# Refining a minibinder against a YozE SAM-like protein

The target is a YozE SAM-like domain-containing protein from Fusobacterium.

Target sequence: MKSFIEWLKTSQYLNSDSIKGDIARDILRDKTFPDTSEEERLVSYMNSKLKYGALAPLSEFKAIYKSYLAYINKDN

Starting binder: SLLALILADDNDNPKDDGDGSTNDNPADQRAAVRQLMSEFGAFLSHMNRLIVDEGVPTDSPEIADLRKRGRRWIKLINRETARLRALIAAAA

The predicted pose of the binder on its target:
């Protein structure tokens, strides 16, 4: 089962000319992005960055994460 | 102004992928728009600190990256605000 970051590298967002595609590419460039698949930890990281250089609106990140959940549920 | 700096190059405008909020009532959608605006305010404060307090050049890659992110925020706020107006009109 792929982690969130591993999945994102192979997702259709990687090469998408879209807002979510841009966000996916920014996440992959962030060397401090947590290496965890737990939504709660990732949301906490995104919230911690709000005042110091937020990568993306939280709502858009949650939409991307929802696609990851759909992926891992399909693998089951 | 920061908005003028963010919008100065509008050729880099990614498509809206249509995956906006799924809120069905005006109150929830109003809260979603308020949250986006609050996050954007914090984003602008950070960008201002870099330029004004830390002296980061406005033509630097760091600021160019923030300008791109800022344009995404503005596009999202406009999309979700338009959805709010539609929900209010449908409820009238």

Every structure here, and every gain, loss or tie, is computed rather than measured.

## 1. What does H46Y do?

His46, in the binder's second helix, rests against Tyr52 and Gly53 in a target loop. The substitution comes out behind the starting design in the prediction. The binder shifts, and Tyr46 meets the target's Leu50, Ala54 and Leu55 instead. Accommodating the larger ring may cost packing elsewhere, as binder Leu36 leaves target Pro57.

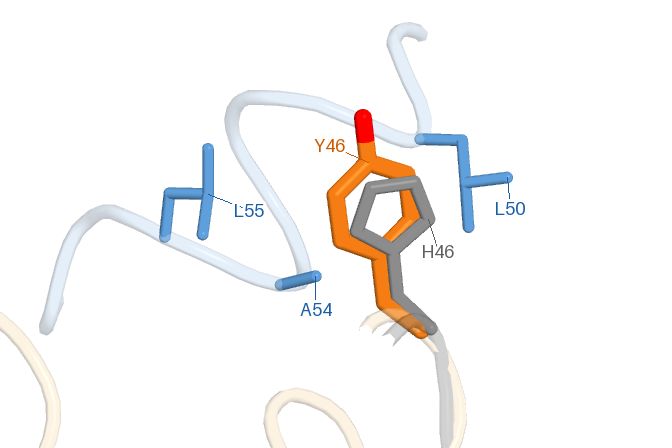
H46Y, with the old side chain in gray, the new one in orange, and target Leu50, Ala54 and Leu55 in blue. Here and below, any dashes link polar atoms that lie close in one sampled model; a bond that most other predictions lack is treated as absent in the text.

## 2. How does E39F fare?

Also in helix 2, binder Glu39 lies against target Leu50 and hydrogen-bonds to the backbone of target Leu58. Phenylalanine comes out far behind, and no reliable binding pose emerges. Its ring cannot make that hydrogen bond, which may be an important anchor.

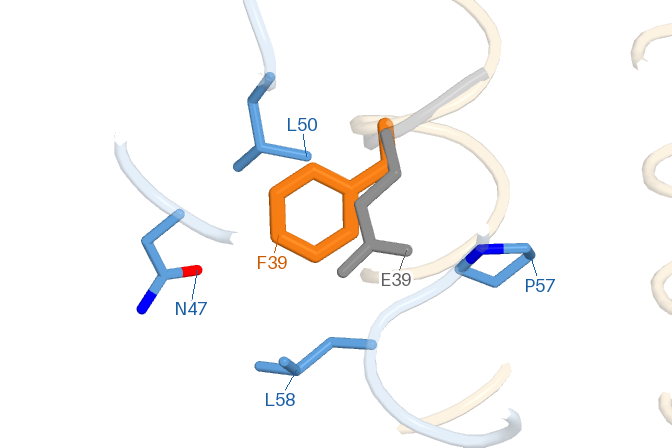
E39F, overlaid beside target Asn47, Leu50, Pro57 and Leu58.

## 3. What happens with R79K?

Arg79, in binder helix 3, forms a salt bridge with target Glu60 but also sits near the positive target Lys20. The prediction comes out about level, so arginine stays. Lys79 finds no lasting partner, suggesting that the lost attraction and repulsion roughly cancel.

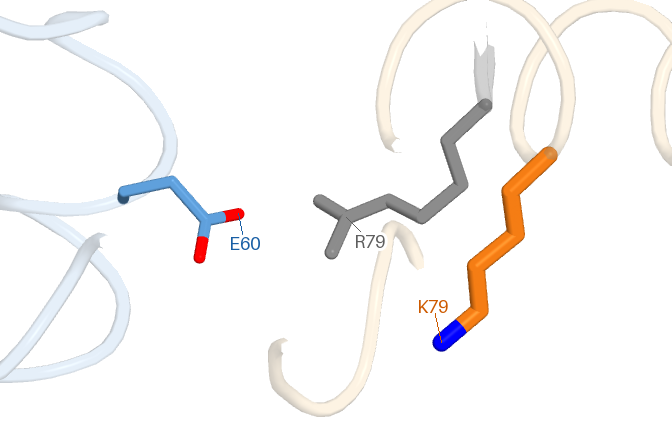
R79K beside target Glu60.

## 4. What do E39Q and R69L do together?

This step alters binder Glu39, with its bond to target Leu58, and binder Arg69 in helix 3, which hydrogen-bonds to the target backbone at Gly53 and Ala54. The pair lands far behind, without a dependable pose. Glutamine removes a charge and leucine's side chain cannot hydrogen-bond, so either could be responsible.

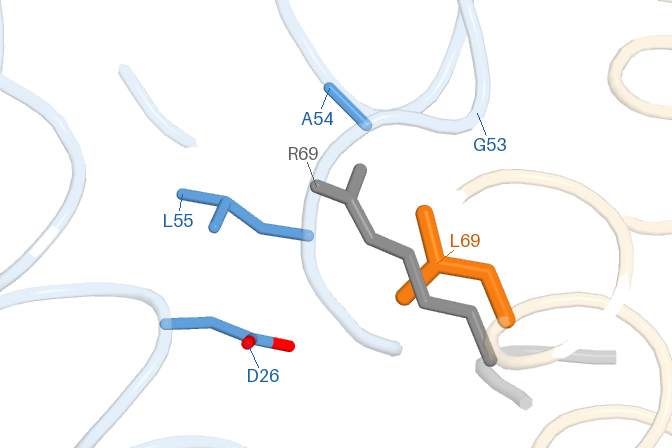
R69L with target Asp26, Gly53, Ala54 and Leu55.

## 5. How does K68R fare?

Lys68, in binder helix 3, makes a salt bridge to target Asp22. Arginine comes out ahead in the prediction, and this variant becomes the working design. Arg68 lies against target Asp22 and pairs with both it and Asp26, despite the target's Arg29 nearby. Its broad guanidinium group probably spans these acids, a helical turn apart, better than lysine can.

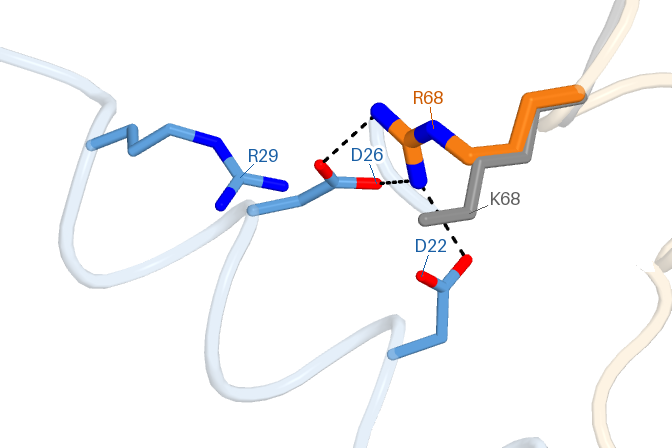
K68R with target Asp22, Asp26 and Arg29.

## 6. What comes of P14D with H46Y?

Binder loop residue Pro14 touches target Ser18, Ile19 and Asp22, while binder His46 contacts target Gly53 and now hydrogen-bonds to the backbone of target Tyr52. This combination falls behind the working design. Asp14 holds no steady contact, and Tyr46 again moves to target Leu50, Ala54 and Leu55. The resemblance to step 1 suggests that tyrosine contributes to the shifted pose.

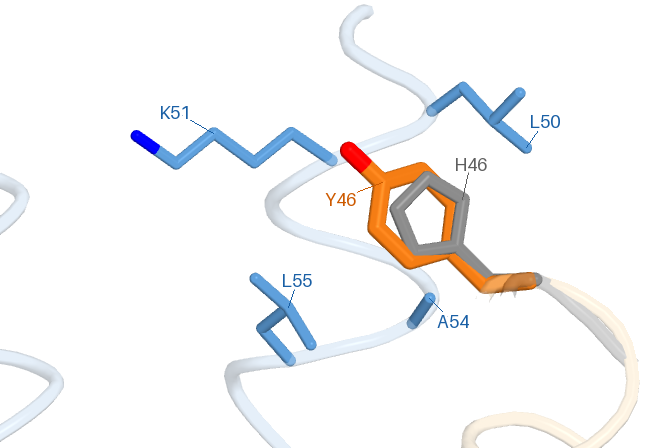
H46Y, overlaid beside target Leu50, Lys51, Ala54 and Leu55.

## 7. What does W73I do?

Trp73, in binder helix 3, covers target Ala54, Ala56 and Pro57. The prediction puts isoleucine behind. It only grazes target Ile19 and Ala54, and the binder repositions. A compact, branched side chain probably cannot replace the wide indole surface against this loop.

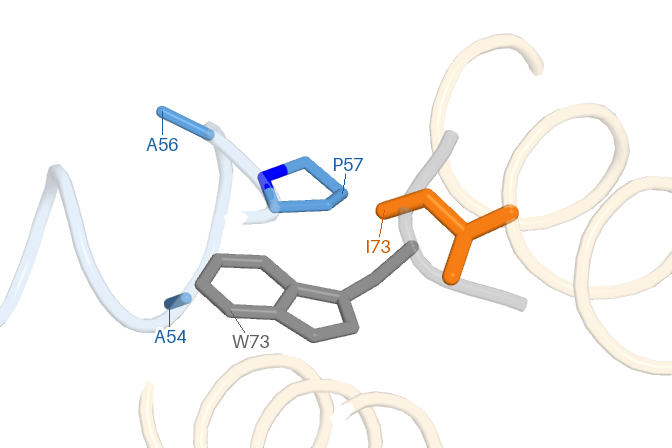
W73I with target Ala54, Ala56 and Pro57.

## 8. What happens with D16T and R68P?

Asp16 in the binder's loop just brushes target Ile19, whereas binder Arg68 bridges target Asp22 and Asp26. Together the substitutions come out far behind. Thr16 makes only glancing contacts, and Pro68 makes no persistent ones. Proline is the likelier cause, since it removes the salt bridges and tends to disrupt helices, but it is not tested alone.

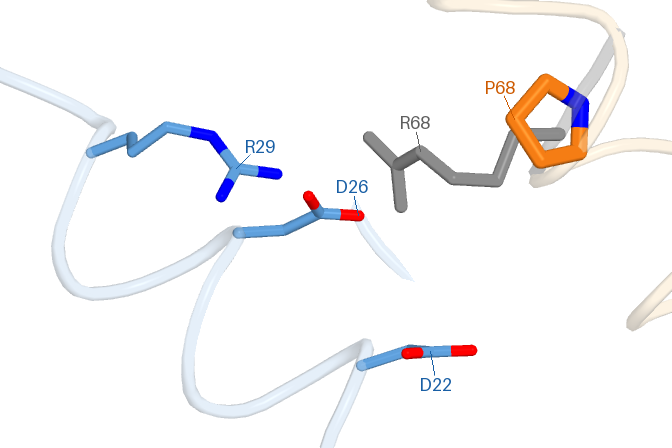
R68P with target Asp22, Asp26 and Arg29.

## 9. How do D17W and L76H fare?

Binder loop residue Asp17 hydrogen-bonds along target Ser18 to Lys20 and pairs with that lysine's charge. Leu76, in binder helix 3, nestles against target Ile19, Pro57 and Glu60. The variant ends up behind. In a shifted pose, Trp17 merely skims target Ile19, and His76 sits loosely by target Pro57, Ser59 and Glu60. Lost polar bonds and poorer hydrophobic packing could both matter.

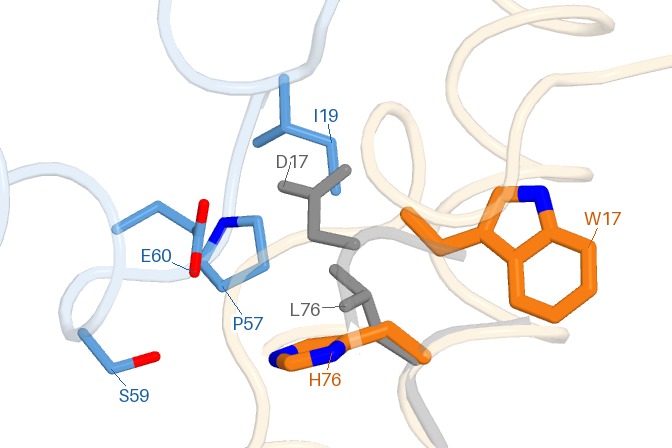
D17W and L76H, overlaid beside target Ile19, Pro57, Ser59 and Glu60.

## 10. What do E39Y and R69E do together?

Binder Glu39 still holds the backbone of target Leu58, and in the working design Arg69 engages target Asp26 and the Gly53 backbone. This step comes out far behind in the prediction, with no trustworthy pose. Tyrosine may remove the anchor, and glutamate may repel target Asp26, though the effects cannot be separated.

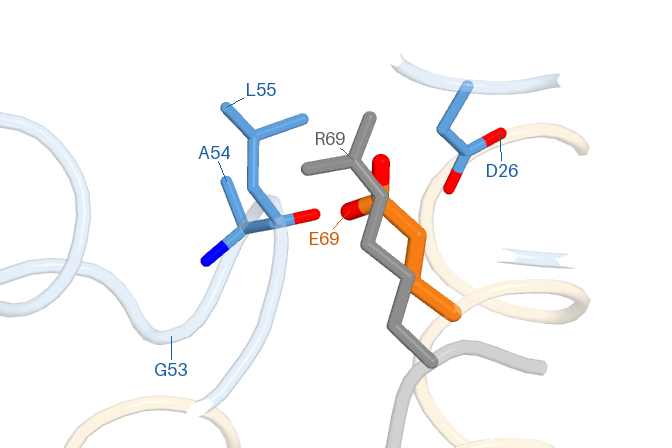
R69E with target Asp26, Gly53, Ala54 and Leu55.

## 11. What comes of K15E with H46Y?

Lys15, in the binder's loop, shares a backbone hydrogen bond with target Ile19, and binder His46 sits at target Tyr52 and Gly53. The pair comes out behind. Glu15's backbone bonds to target Asp17 instead, while Tyr46 settles on target Leu50, Ala54 and Leu55. That familiar shift means the charge reversal need not be the cause.

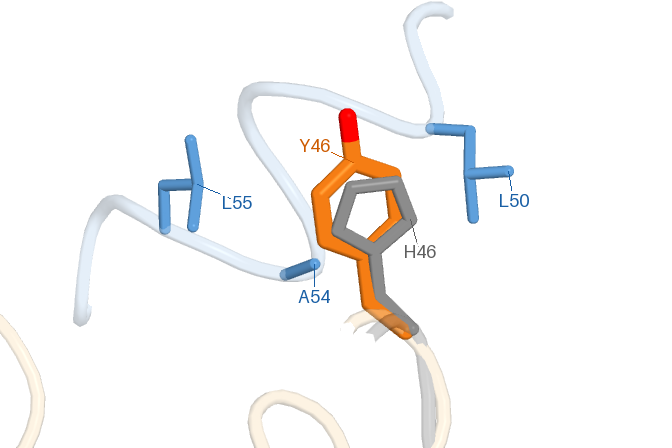
H46Y, overlaid beside target Leu50, Ala54 and Leu55.

## 12. What happens with P14A and R68K?

Binder Pro14 leans on target Ser18, Ile19 and Asp22, and binder Arg68 pairs with target Asp22 and Asp26. The prediction places this variant behind. The binder moves, Ala14 loses its hold, and Lys68 scarcely reaches target Asp17. Undoing step 5 plausibly explains some of the loss, and a more flexible loop may add to it.

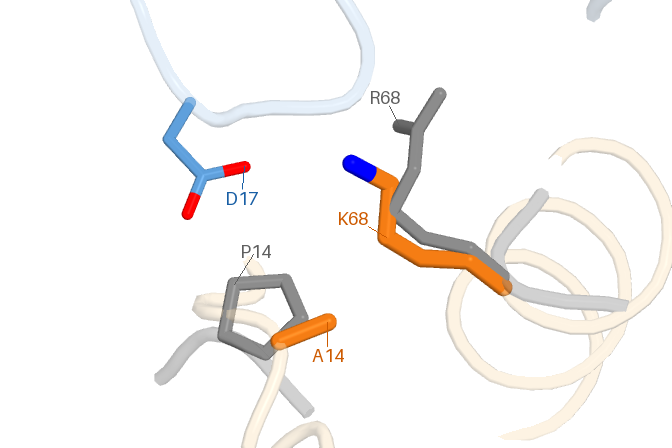
R68K and P14A, overlaid beside target Asp17.

## 13. What does R79K do alongside Arg68?

Binder Arg79 still pairs with target Glu60, close to target Lys20. Once more lysine comes out roughly even, and it is not kept. Lys79 has no stable contact, which again suggests that this salt bridge adds little overall.

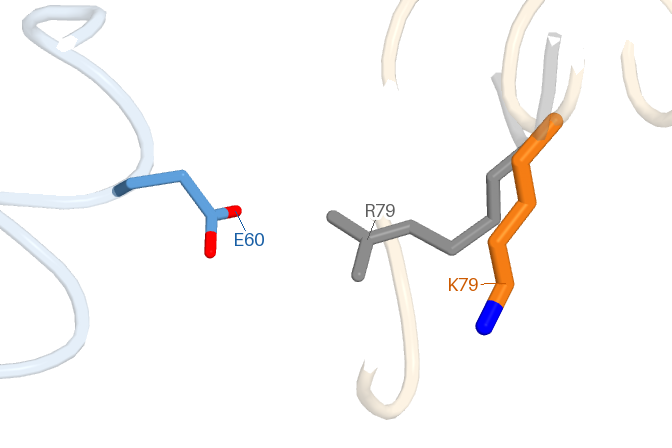
R79K with target Glu60.

## 14. How do H46Y and L76V fare?

Binder His46 contacts target Tyr52 and Gly53, while binder Leu76 touches target Ile19, Pro57 and Glu60. The pair comes out ahead in the prediction, and both substitutions join the working design.

This time the pose holds. Tyr46 lies along target Lys51, Tyr52 and Gly53, and Val76 keeps target Ile19 and Glu60 while releasing Pro57. Perhaps the smaller valine lets the binder accommodate tyrosine without sliding. L76V is never tested alone, however, so the credit belongs to the pair.

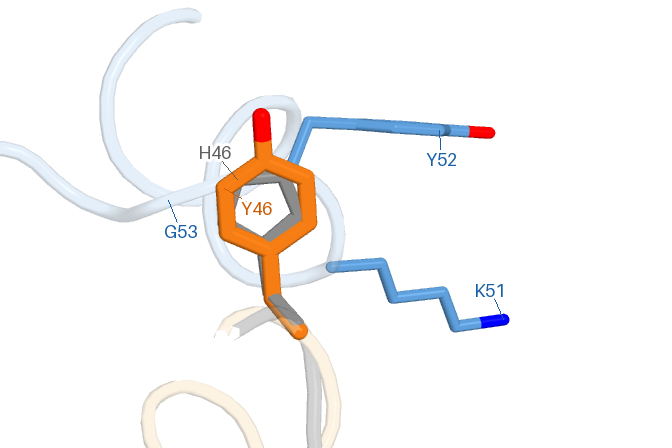
H46Y with target Lys51, Tyr52 and Gly53.

## 15. What does E39V do?

Binder Glu39 retains its contact with target Leu50 and its bond to the target's Leu58 backbone. Valine leaves the design far behind. Val39 touches target Pro57 in a displaced pose, and the binder's loop loses contacts. Since small and large hydrophobic residues both fare badly here, glutamate's reach and hydrogen bonding probably matter.

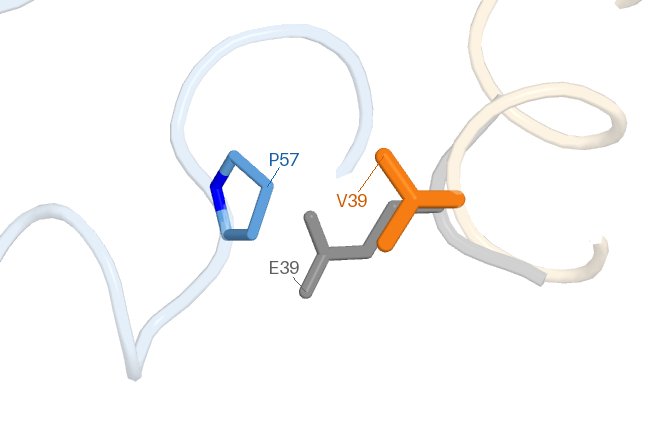
E39V, overlaid beside target Pro57.

## 16. What comes of T22D with F43L?

Binder loop residue Thr22 has no regular target partner, and Phe43 in binder helix 2 lightly touches target Leu50 and Ala54. The result is a near tie, and neither substitution is carried forward. Binder Asp22 stays unengaged, while Leu43 meets target Gly53. Both positions seem to tolerate these changes because they contribute little contact to begin with.

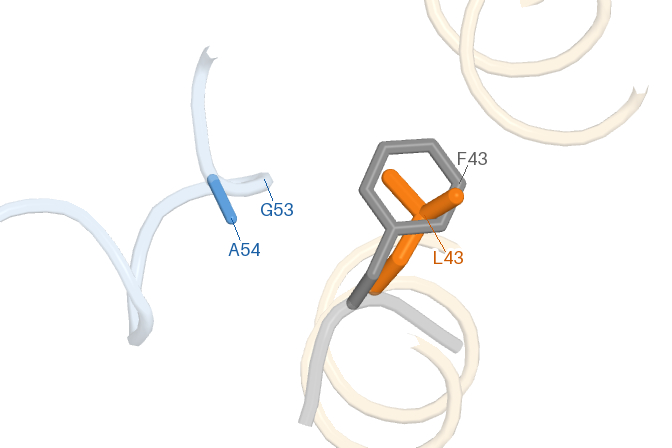
F43L with target Gly53 and Ala54.

## What does this target want from a binder?

The best design is that of step 14, carrying H46Y, K68R and L76V. It comes out far ahead of the start, with a confidently predicted interface.

Final binder: SLLALILADDNDNPKDDGDGSTNDNPADQRAAVRQLMSEFGAFLSYMNRLIVDEGVPTDSPEIADLRRRGRRWIKVINRETARLRALIAAAA

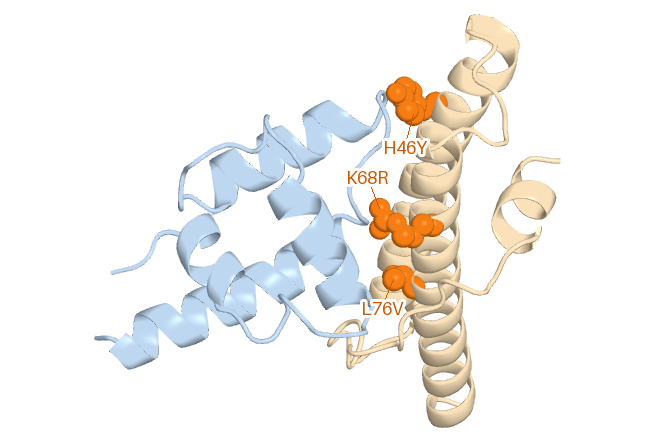
The final complex, with the target in pale blue, the binder in pale orange, and the side chains changed by H46Y, K68R and L76V as orange spheres.

The predictions favor glutamate at binder position 39, bonded to the backbone of target Leu58. Every variant that replaces it falls far behind. They also favor arginines facing the target's acidic Asp22 and Asp26. The evidence is direct for binder Arg68, whereas Arg69 changes only alongside Glu39, and the case for Arg72 rests on contacts alone.

Against target Ala54, Ala56 and Pro57, the broad ring of binder Trp73 is preferred to isoleucine. Binder Tyr46 is favored together with the small, hydrophobic Val76, while every variant combining it with Leu76 shifts and falls behind. In the binder's loop, Pro14 and Asp17 appear worth keeping against target Ser18 to Lys20, although neither is tested alone.

Binder positions 22, 43 and 79 tolerate the substitutions tried. The changes to avoid, by these predictions, are hydrophobic residues at 39, probably proline at 68 within the helix, and substitutions that slide the binder off its existing contacts.